Engineer: The target is the flagellar secretion chaperone FliS from Eubacteriales: MALKNPYAKYANERVTTASPAELTLMLYEGAIKFCNIAKLDIEKGELGDAMGNVQKARKIIVELQSTLDFQYPVAKDFDIIYNYIFQLMVTANREHTVEAVDAILVELRELRDAWKQVMKAAKNPT

The starting nanobody, numbered sequentially along its chain, is: QVQLVESGGGLVQPGGSLRLSCAASGSISGARKRGWYRQAPGEQRESVASMLFGGVEKYADSVKGRFTISRDNAKNTVALQMNSLKPEDTAVYYCHAKVYGSDYALDYWGQGTQVTVSS

Co-folded model of the target and the binder:
């Protein structure tokens, strides 16, 4: 799976020699970071900032979804999960609760972990 | 709509082996994670082994190298082979499936099967 890195501005420590798969992993980590910040924003009562941070994470997910390569069977699984995460982000921006953002984080962390395993499988094919 | 039924639990000596099986009734074609959790008395339920989408396996550190998860799509079953069992593996083991729709995620759990490792 090959991705351009259209979201380099969301990655704090972009590595110029990173593989496309490593760039995708960095984007997942970025989305998780934005959601963790959004939780802190909600706890401080800074709901505008919280919404902005969830929207940054949502932009990452939308771009990752738009670049899925469906010649790989696993892309269909990512597509389904990305749709669900998008709906959780809509809910979080409507409700402004830590609980709604935590629901996003659960799924993002599962995606990140699954992506790490996909990278291992691609590295050791059979 | 999905029902999960575990089997294969029991009493075994330390160092022994057991194979757990989880049969699903109904369609789980939308499930993106299947796995095994366990819960010892007074403890929180913990993930033991998962089969992620694409058939990729993930294991808790405490069971890595000893437990193996497998899937038989024709029989709609997921199994857990448990080797080199230890007393600390004693727990109720639960089969799990997570099914996604466009705006929901649903978790399905079996009723559990007891595994006891005792000398």
């Amino acid at each position: 799976m090959a991705l351009k890195n259209p979201y380099a501005k969301y990655a704090n420590e972009r590595v110029t020699t990173a593989s496309p798969a490593e760039l995708t992993l960095m984007l997942y980590e970025g989305a998780i970071k934005f959601c963790n910040i959004a939780k802190l924003d909600i706890e401080k009562g800074e709901l505008g900032d919280a919404m902005g941070n969830v929207q940054k994470a949502r932009k990452i997910i939308v771009e990752l979804q738009s670049t899925l390569d469906f010649q790989y069977p696993v892309a269909k699984d990512f597509d389904i999960i990305y749709n669900y995460i998008f709906q959780l982000m809509v809910t979080a921006n409507r409700e402004h609760t830590v609980e709604a953002v935590d629901a996003i984080l659960v799924e993002l962390r599962e995606l990140r972990d699954a992506w790490k395993q996909v990278m291992k499988a691609a590295k050791n094919p059979t | 709509q999905v029902q999960l039924v575990e089997s294969g639990g029991g009493l075994v000596q330390p160092g022994g082996s057991l194979r757990l099986s989880c049969a699903a009734s109904g369609s789980i074609s939308g499930a993106r994670k299947r796995g095994w959790y366990r819960q010892a008395p007074g403890e929180q339920r913990e993930s033991v082994a998962s089969m992620l989408f694409g058939g990729v396996e993930k294991y808790a550190d405490s069971v890595k190298g000893r437990f193996t998860i497998s899937r038989d799509n024709a029989k709609n079953t997921v199994a857990l082979q448990m080797n080199s069992l230890k007393p600390e593996d004693t727990a109720v083991y639960y089969c799990h499936a997570k099914v996604y729709g466009s705006d929901y995620a649903l978790d399905y759990w079996g009723q559990g099967t007891q595994v006891t490792v005792s000398s």

Analyst: Every structure and every change in binding here is computed, not measured.

Engineer: The first candidate is F53L/K98G/G101Y, in the binder's CDR2 and CDR3. The starting design, our reference, has no reliable pose, so the old residues have no assignable partners. Is the predicted effect on affinity positive, negative or null?

Analyst: Negative, most likely. The candidate has no dependable placement either, so contacts cannot explain the drop.

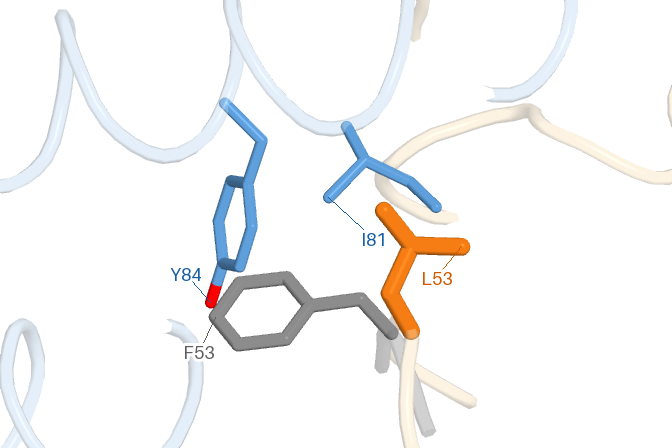
F53L near target I81 and Y84, with the old binder laid onto the new pose, the old side chain gray, the new one orange and target residues blue. The close-ups each come from a single predicted structure, whose polar contacts are dashed; a bond that most other predictions lack is treated as absent in the text.

Engineer: Does S102Q/Y104P/A105S, all in CDR3, undermine the reference's predicted binding?

Analyst: Yes, it undermines it, and the pose stays uncertain. Proline in place of tyrosine removes an aromatic surface and restricts the backbone, but its share of the loss is unknown.

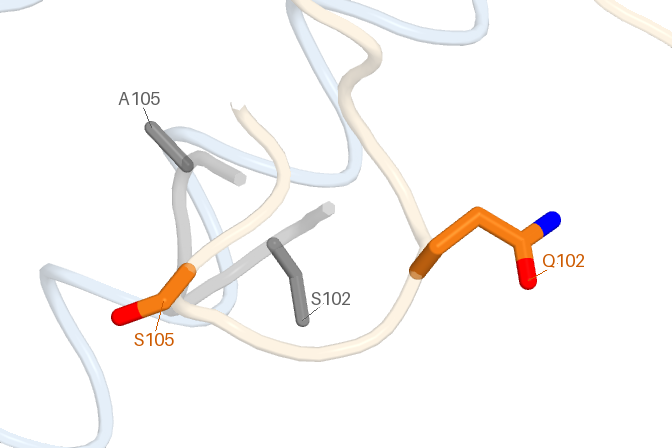
S102Q and A105S, with the old binder laid onto the new pose and no target residue near enough to draw.

Engineer: Categorise K33G/Y104F/A105P, which removes a CDR1 charge and alters CDR3: affinity-enhancing, affinity-reducing or affinity-neutral?

Analyst: Predicted to be affinity-reducing. With no settled binding mode, there is no contact to blame.

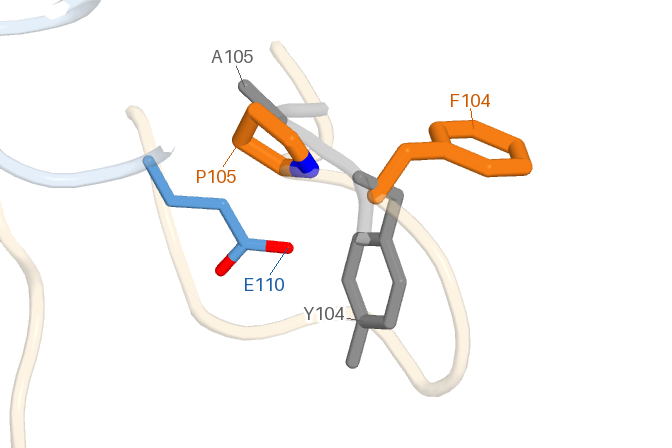
A105P and Y104F with target E110, the old binder laid onto the new pose.

Engineer: K33D/D103T/Y104F/A105V reverses that CDR1 charge and removes an acid from CDR3. How do you rate it?

Analyst: Negative for predicted affinity, again without a trustworthy pose. This candidate and the previous one both lose K33 and Y104, but neither isolates them.

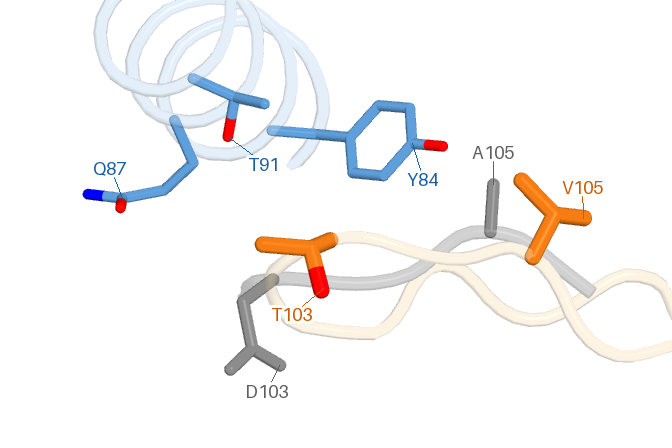
D103T and A105V with target Y84, Q87 and T91.

Engineer: G54S/Y100L adds a small side chain in CDR2 and trades a CDR3 ring for leucine. Does that weaken the reference?

Analyst: Yes, binding is expected to suffer. The placement remains unresolved, and so does the reason.

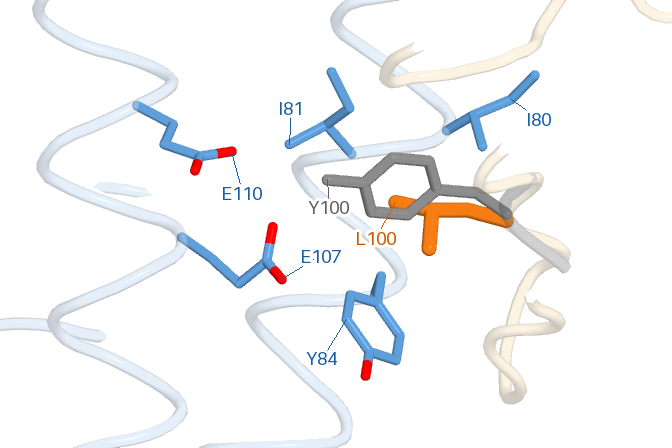
Y100L with target I80, I81, Y84, E107 and E110.

Engineer: Which category fits V56I, lengthening a CDR2 side chain by one carbon?

Analyst: About affinity-neutral in the prediction. It yields no reliable pose, and the starting design remains the reference.

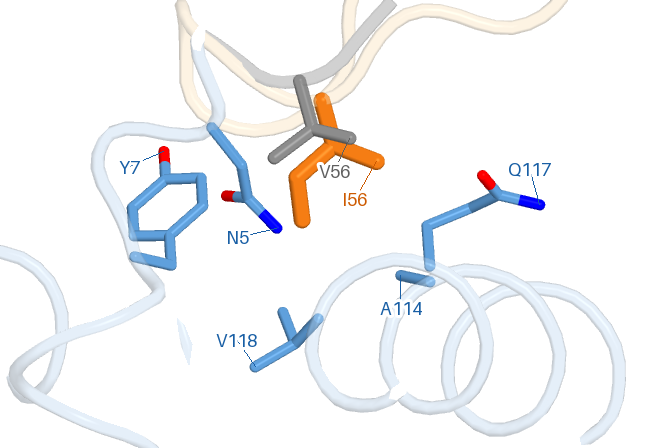
V56I with target N5, Y7, A114, Q117 and V118, the old binder laid onto the new pose.

Engineer: Rate G55D, which puts an acid in place of a CDR2 glycine with no assignable partner.

Analyst: Positive, most likely, and it becomes the reference. The nanobody now has a definable pose on the target's helices, yet D55 has no consistent partner there. It may act through loop shape or overall charge, since direct contacts do not explain the gain.

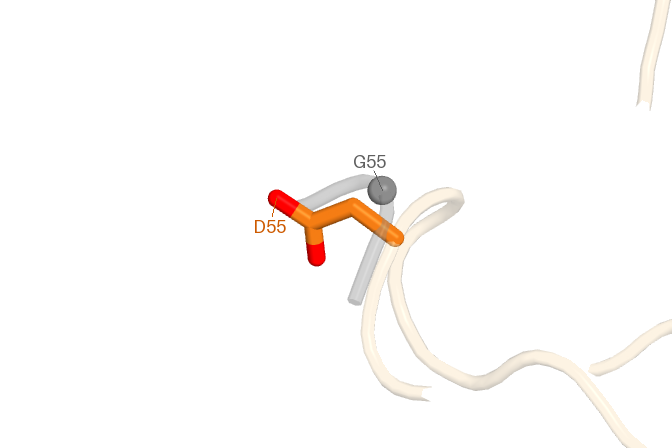
G55D, with no target residue near enough to draw.

Engineer: Take L52N/Y100V/S102W/Y104D. Binder Y100 rests against target I81, Y84 and E107, hydrogen-bonding to E107. Binder L52 grazes target E110 and A114, S102 brushes N83 and Y84, and Y104 just reaches Y84. Does this undermine the reference?

Analyst: Yes, severely, by prediction, and the pose dissolves. Valine has neither tyrosine's reach nor its hydroxyl, which makes Y100V a plausible cause, though the other replacements may contribute.

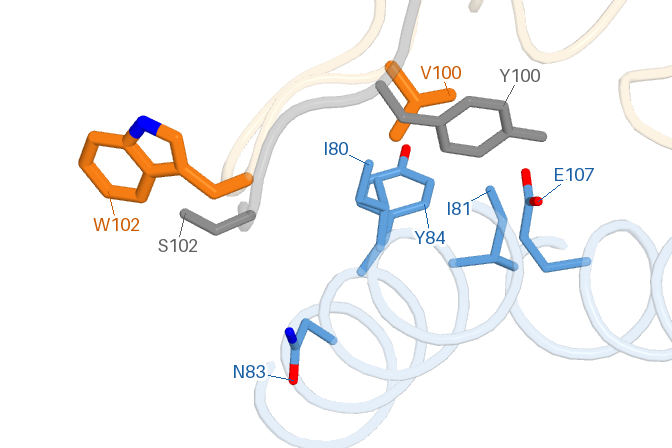
Y100V and S102W with target I80, I81, N83, Y84 and E107.

Engineer: Categorise A31P/V56I. In CDR1, A31 has no lasting contact, while binder V56 lies against target A114 and Q117.

Analyst: Strongly affinity-enhancing in the model, so both are carried forward. P31 settles against target D77, I80 and I81, and I56 keeps valine's partners. Binder K33 gains contact with target E110, while binder R32 loses its salt bridge to target D77 and binder D103 loses its packing against target Q87. Proline plausibly stiffens CDR1 and supplies a nonpolar surface for the isoleucines. V56I was neutral earlier, but on a design with no settled pose, so the credit stays shared.

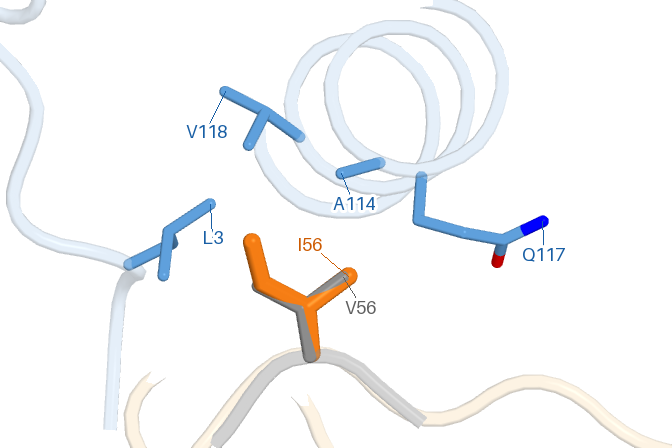
V56I with target L3, A114, Q117 and V118.

Engineer: Rate F53L/Y100W/G101T/Y104S. Binder F53 covers target V74, D77, F78 and I81, and Y100 still contacts I81, Y84 and E107. Binder G101 skims target I80 and Y84, and Y104 skims Y84.

Analyst: Positive for predicted affinity, giving a new reference. W100 lies against target I81 and Y84 and keeps the hydrogen bond to E107, a job suited to a broad ring with an NH donor. L53 retains target D77 and F78, while T101 and S104 stay peripheral. The gain comes despite binder K58 losing a salt bridge to target E110, and no single replacement can claim it.

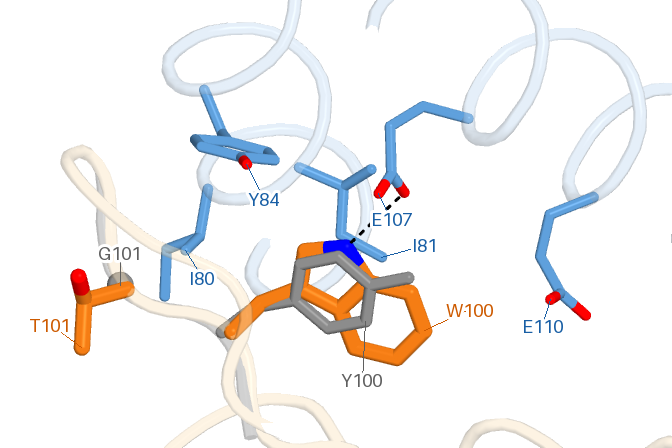
Y100W and G101T with target I80, I81, Y84, E107 and E110.

Engineer: Binder L52 only lightly meets target E110 and A114. Does L52H undercut the reference?

Analyst: Yes, predicted binding falls. H52 sits against target A114, and binder K98 gains a salt bridge to target E110, so the contacts alone do not explain it. Partly burying a polar ring beside alanine may cost more than it returns.

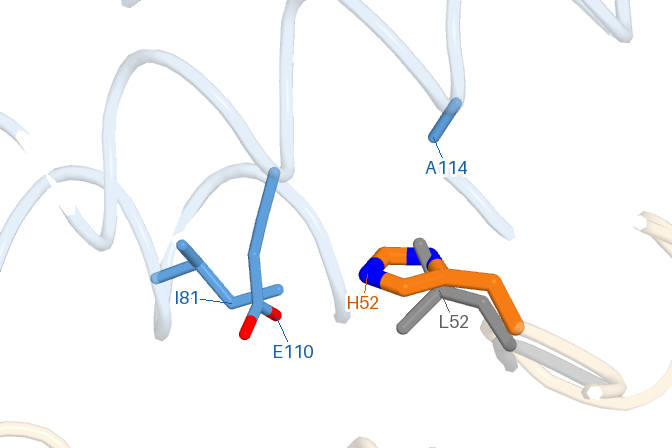
L52H with target I81, E110 and A114.

Engineer: Categorise R32N/L52F/S102N. Binder R32 now has no regular partner, L52 is as before, and S102 lightly touches target I80, N83, Y84 and Q87.

Analyst: Computed as affinity-enhancing, and all three enter the reference. F52 leans on target A114, where a nonpolar ring may fit better than histidine did. N102 nestles against target N83 and hydrogen-bonds to it, with a backbone-to-backbone hydrogen bond to Y84 as well. N32 has no stable partner. Which replacement matters most is unresolved.

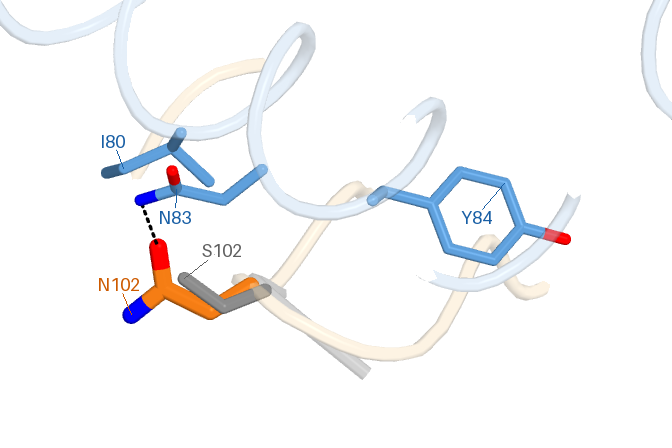
S102N with target I80, N83 and Y84.

Engineer: Rate L53M/I56Q/E57D/K98H. Binder L53 contacts target D77 and F78, I56 covers A114, Q117 and V118, and E57 grazes Q117. Binder K98 forms salt bridges with target E107 and E110.

Analyst: Strongly negative, by prediction. H98 loses those salt bridges and only just reaches target E107, while Q56 gives up target A114. M53 and D57 keep their predecessors' partners. The likely costs are a mostly uncharged histidine facing acids and a polar amide on a largely nonpolar patch, though neither is isolated.

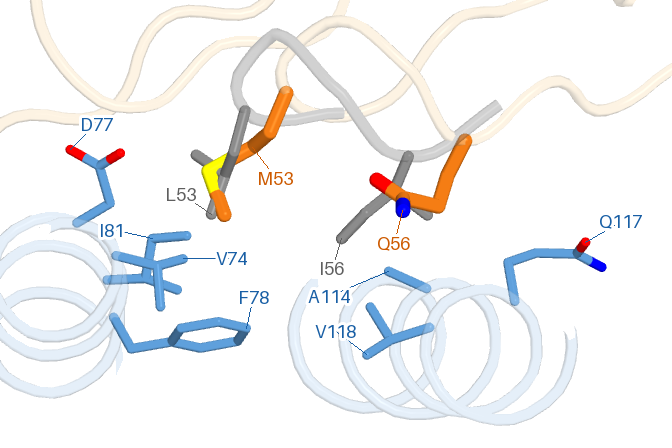
I56Q and L53M with target V74, D77, F78, I81, A114, Q117 and V118.

Engineer: Binder P31 sits against target D77, I80 and I81. Does P31V undermine that arrangement?

Analyst: Yes, it is modelled to bind less well. Yet V31 keeps the same partners, and binder F52 gains target I81. The explanation may lie in proline's backbone restraint or in the fit of valine's branched side chain, which a list of partners would not reveal.

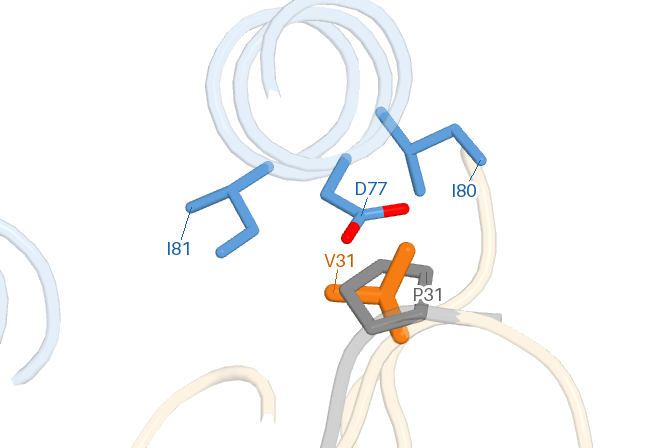
P31V with target D77, I80 and I81.

Engineer: Categorise N102S, reverting the binder residue that bonds to target N83 and the Y84 backbone.

Analyst: Essentially affinity-neutral in the model, and the reference keeps N102. Serine loses those bonds and merely brushes target I80, N83, Y84 and Q87. They may be worth little because water can satisfy the same groups. This suggests the earlier gain owed more to L52F, R32N or both.

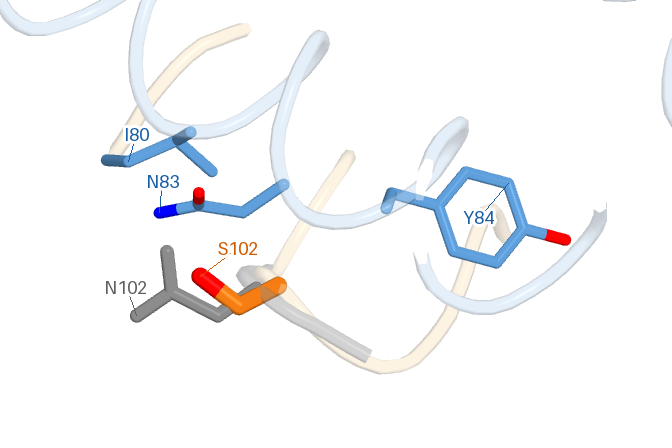
N102S with target I80, N83 and Y84.

Engineer: Rate K33G/E57D/T101K/D103V. Binder K33 lies against target E110 and forms a salt bridge with it. The others touch the target lightly: E57 at Q117, T101 at I80 and Y84, and D103 at Y84 and Q87.

Analyst: Very negative for expected affinity, and no reliable pose survives. Losing K33 is a reasonable suspect, as it had the firmest contact, but a lysine at 101 near nonpolar target residues could also hurt.

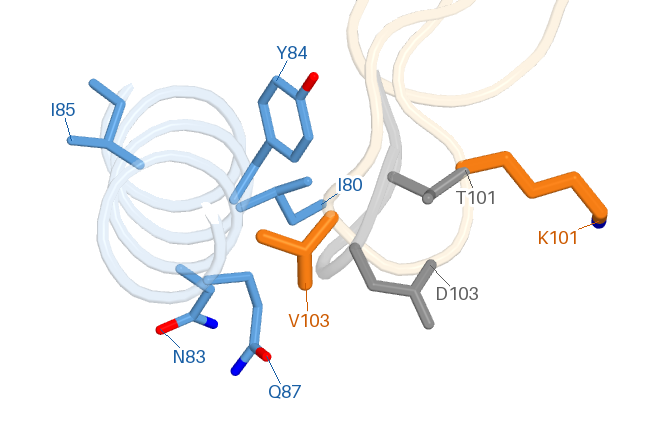
D103V and T101K with target I80, N83, Y84, I85 and Q87, the variant laid onto the earlier design's pose.

Engineer: Consider P31A/I56V/N102Y/D103F. Binder P31 meets target D77, I80 and I81, I56 meets A114, Q117 and V118, N102 bonds to N83 and Y84, and D103 skims Y84 and Q87. Does it undermine the reference?

Analyst: No, predicted binding keeps pace, and the reference stays. A31 loses target I81 but keeps D77 and I80, adding a backbone hydrogen bond to D77. V56 retains isoleucine's partners. Y102 hydrogen-bonds to target D79, lies along I80 and N83, and preserves the backbone bond to Y84, while F103 rests on target Q87. Binder F52 and L53 also pick up target I81 and V74, respectively. Gains and losses may cancel, but proline is evidently dispensable in this combination.

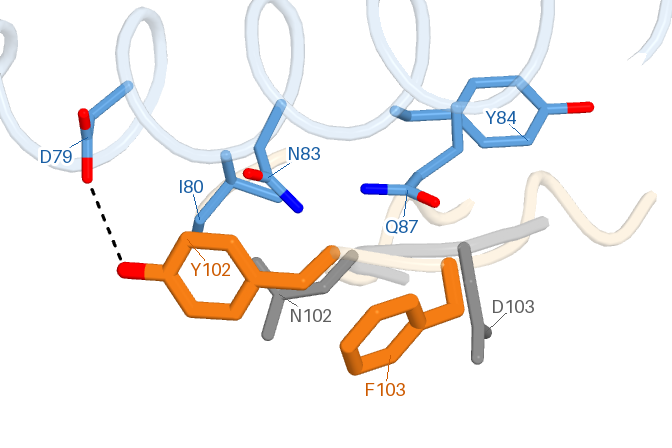
N102Y and D103F with target D79, I80, N83, Y84 and Q87.

Engineer: Categorise L53A, shortening the binder side chain that contacts target D77 and F78.

Analyst: Affinity-reducing, according to the prediction. A53 only grazes target V74 and D77. Binder F52 gains target F78 and I81, apparently without making up the difference. This spot probably needs a nonpolar side chain long enough to reach F78.

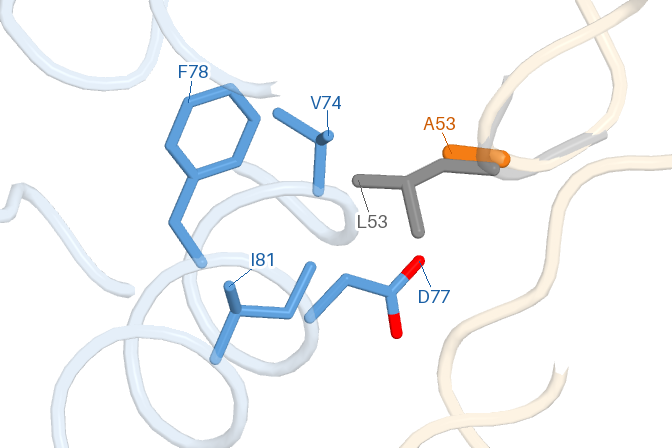
L53A with target V74, D77, F78 and I81.

Engineer: Which design is best overall?

Analyst: The reference carrying A31P/R32N/L52F/F53L/G55D/V56I/Y100W/G101T/S102N/Y104S. It has a confidently modelled interface and is predicted to bind far better than the start.

Its sequence is: QVQLVESGGGLVQPGGSLRLSCAASGSISGPNKRGWYRQAPGEQRESVASMFLGDIEKYADSVKGRFTISRDNAKNTVALQMNSLKPEDTAVYYCHAKVWTNDSALDYWGQGTQVTVSS

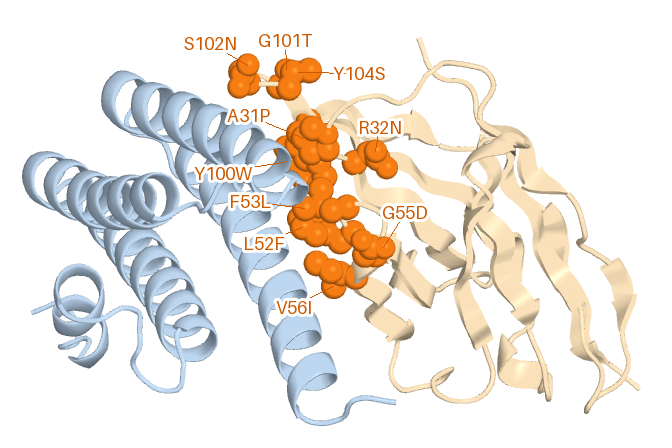
The whole final complex, with the target pale blue, the binder pale orange and side chains that differ from the start as orange spheres.

Engineer: What does this target want from a binder?

Analyst: The predictions favor nonpolar cover for its helices, with positive charges facing its acids. In the binder, that means proline at 31 against target D77, I80 and I81, a leucine-sized residue at 53 reaching target F78, phenylalanine at 52 beside target A114, and isoleucine or valine at 56 over target A114, Q117 and V118. At 100, they favor a large aromatic that covers target I81 and Y84 and hydrogen-bonds to E107, while binder A105 also meets Y84.

The favored design keeps binder K33 paired with target E110, K98 with E107 and E110, and K58 with D113. Binder K64, in the framework, sits near the like charge of target K120, an untested possible liability. D55 helps without a clear partner, and position 102 tolerates variation.

The predictions disfavor valine at 31, histidine at 52 and alanine at 53, each tested alone. Less certainly, since the evidence comes from combined replacements, they argue against removing K33 or K98, putting glutamine at 56, or giving up the aromatic ring at 100.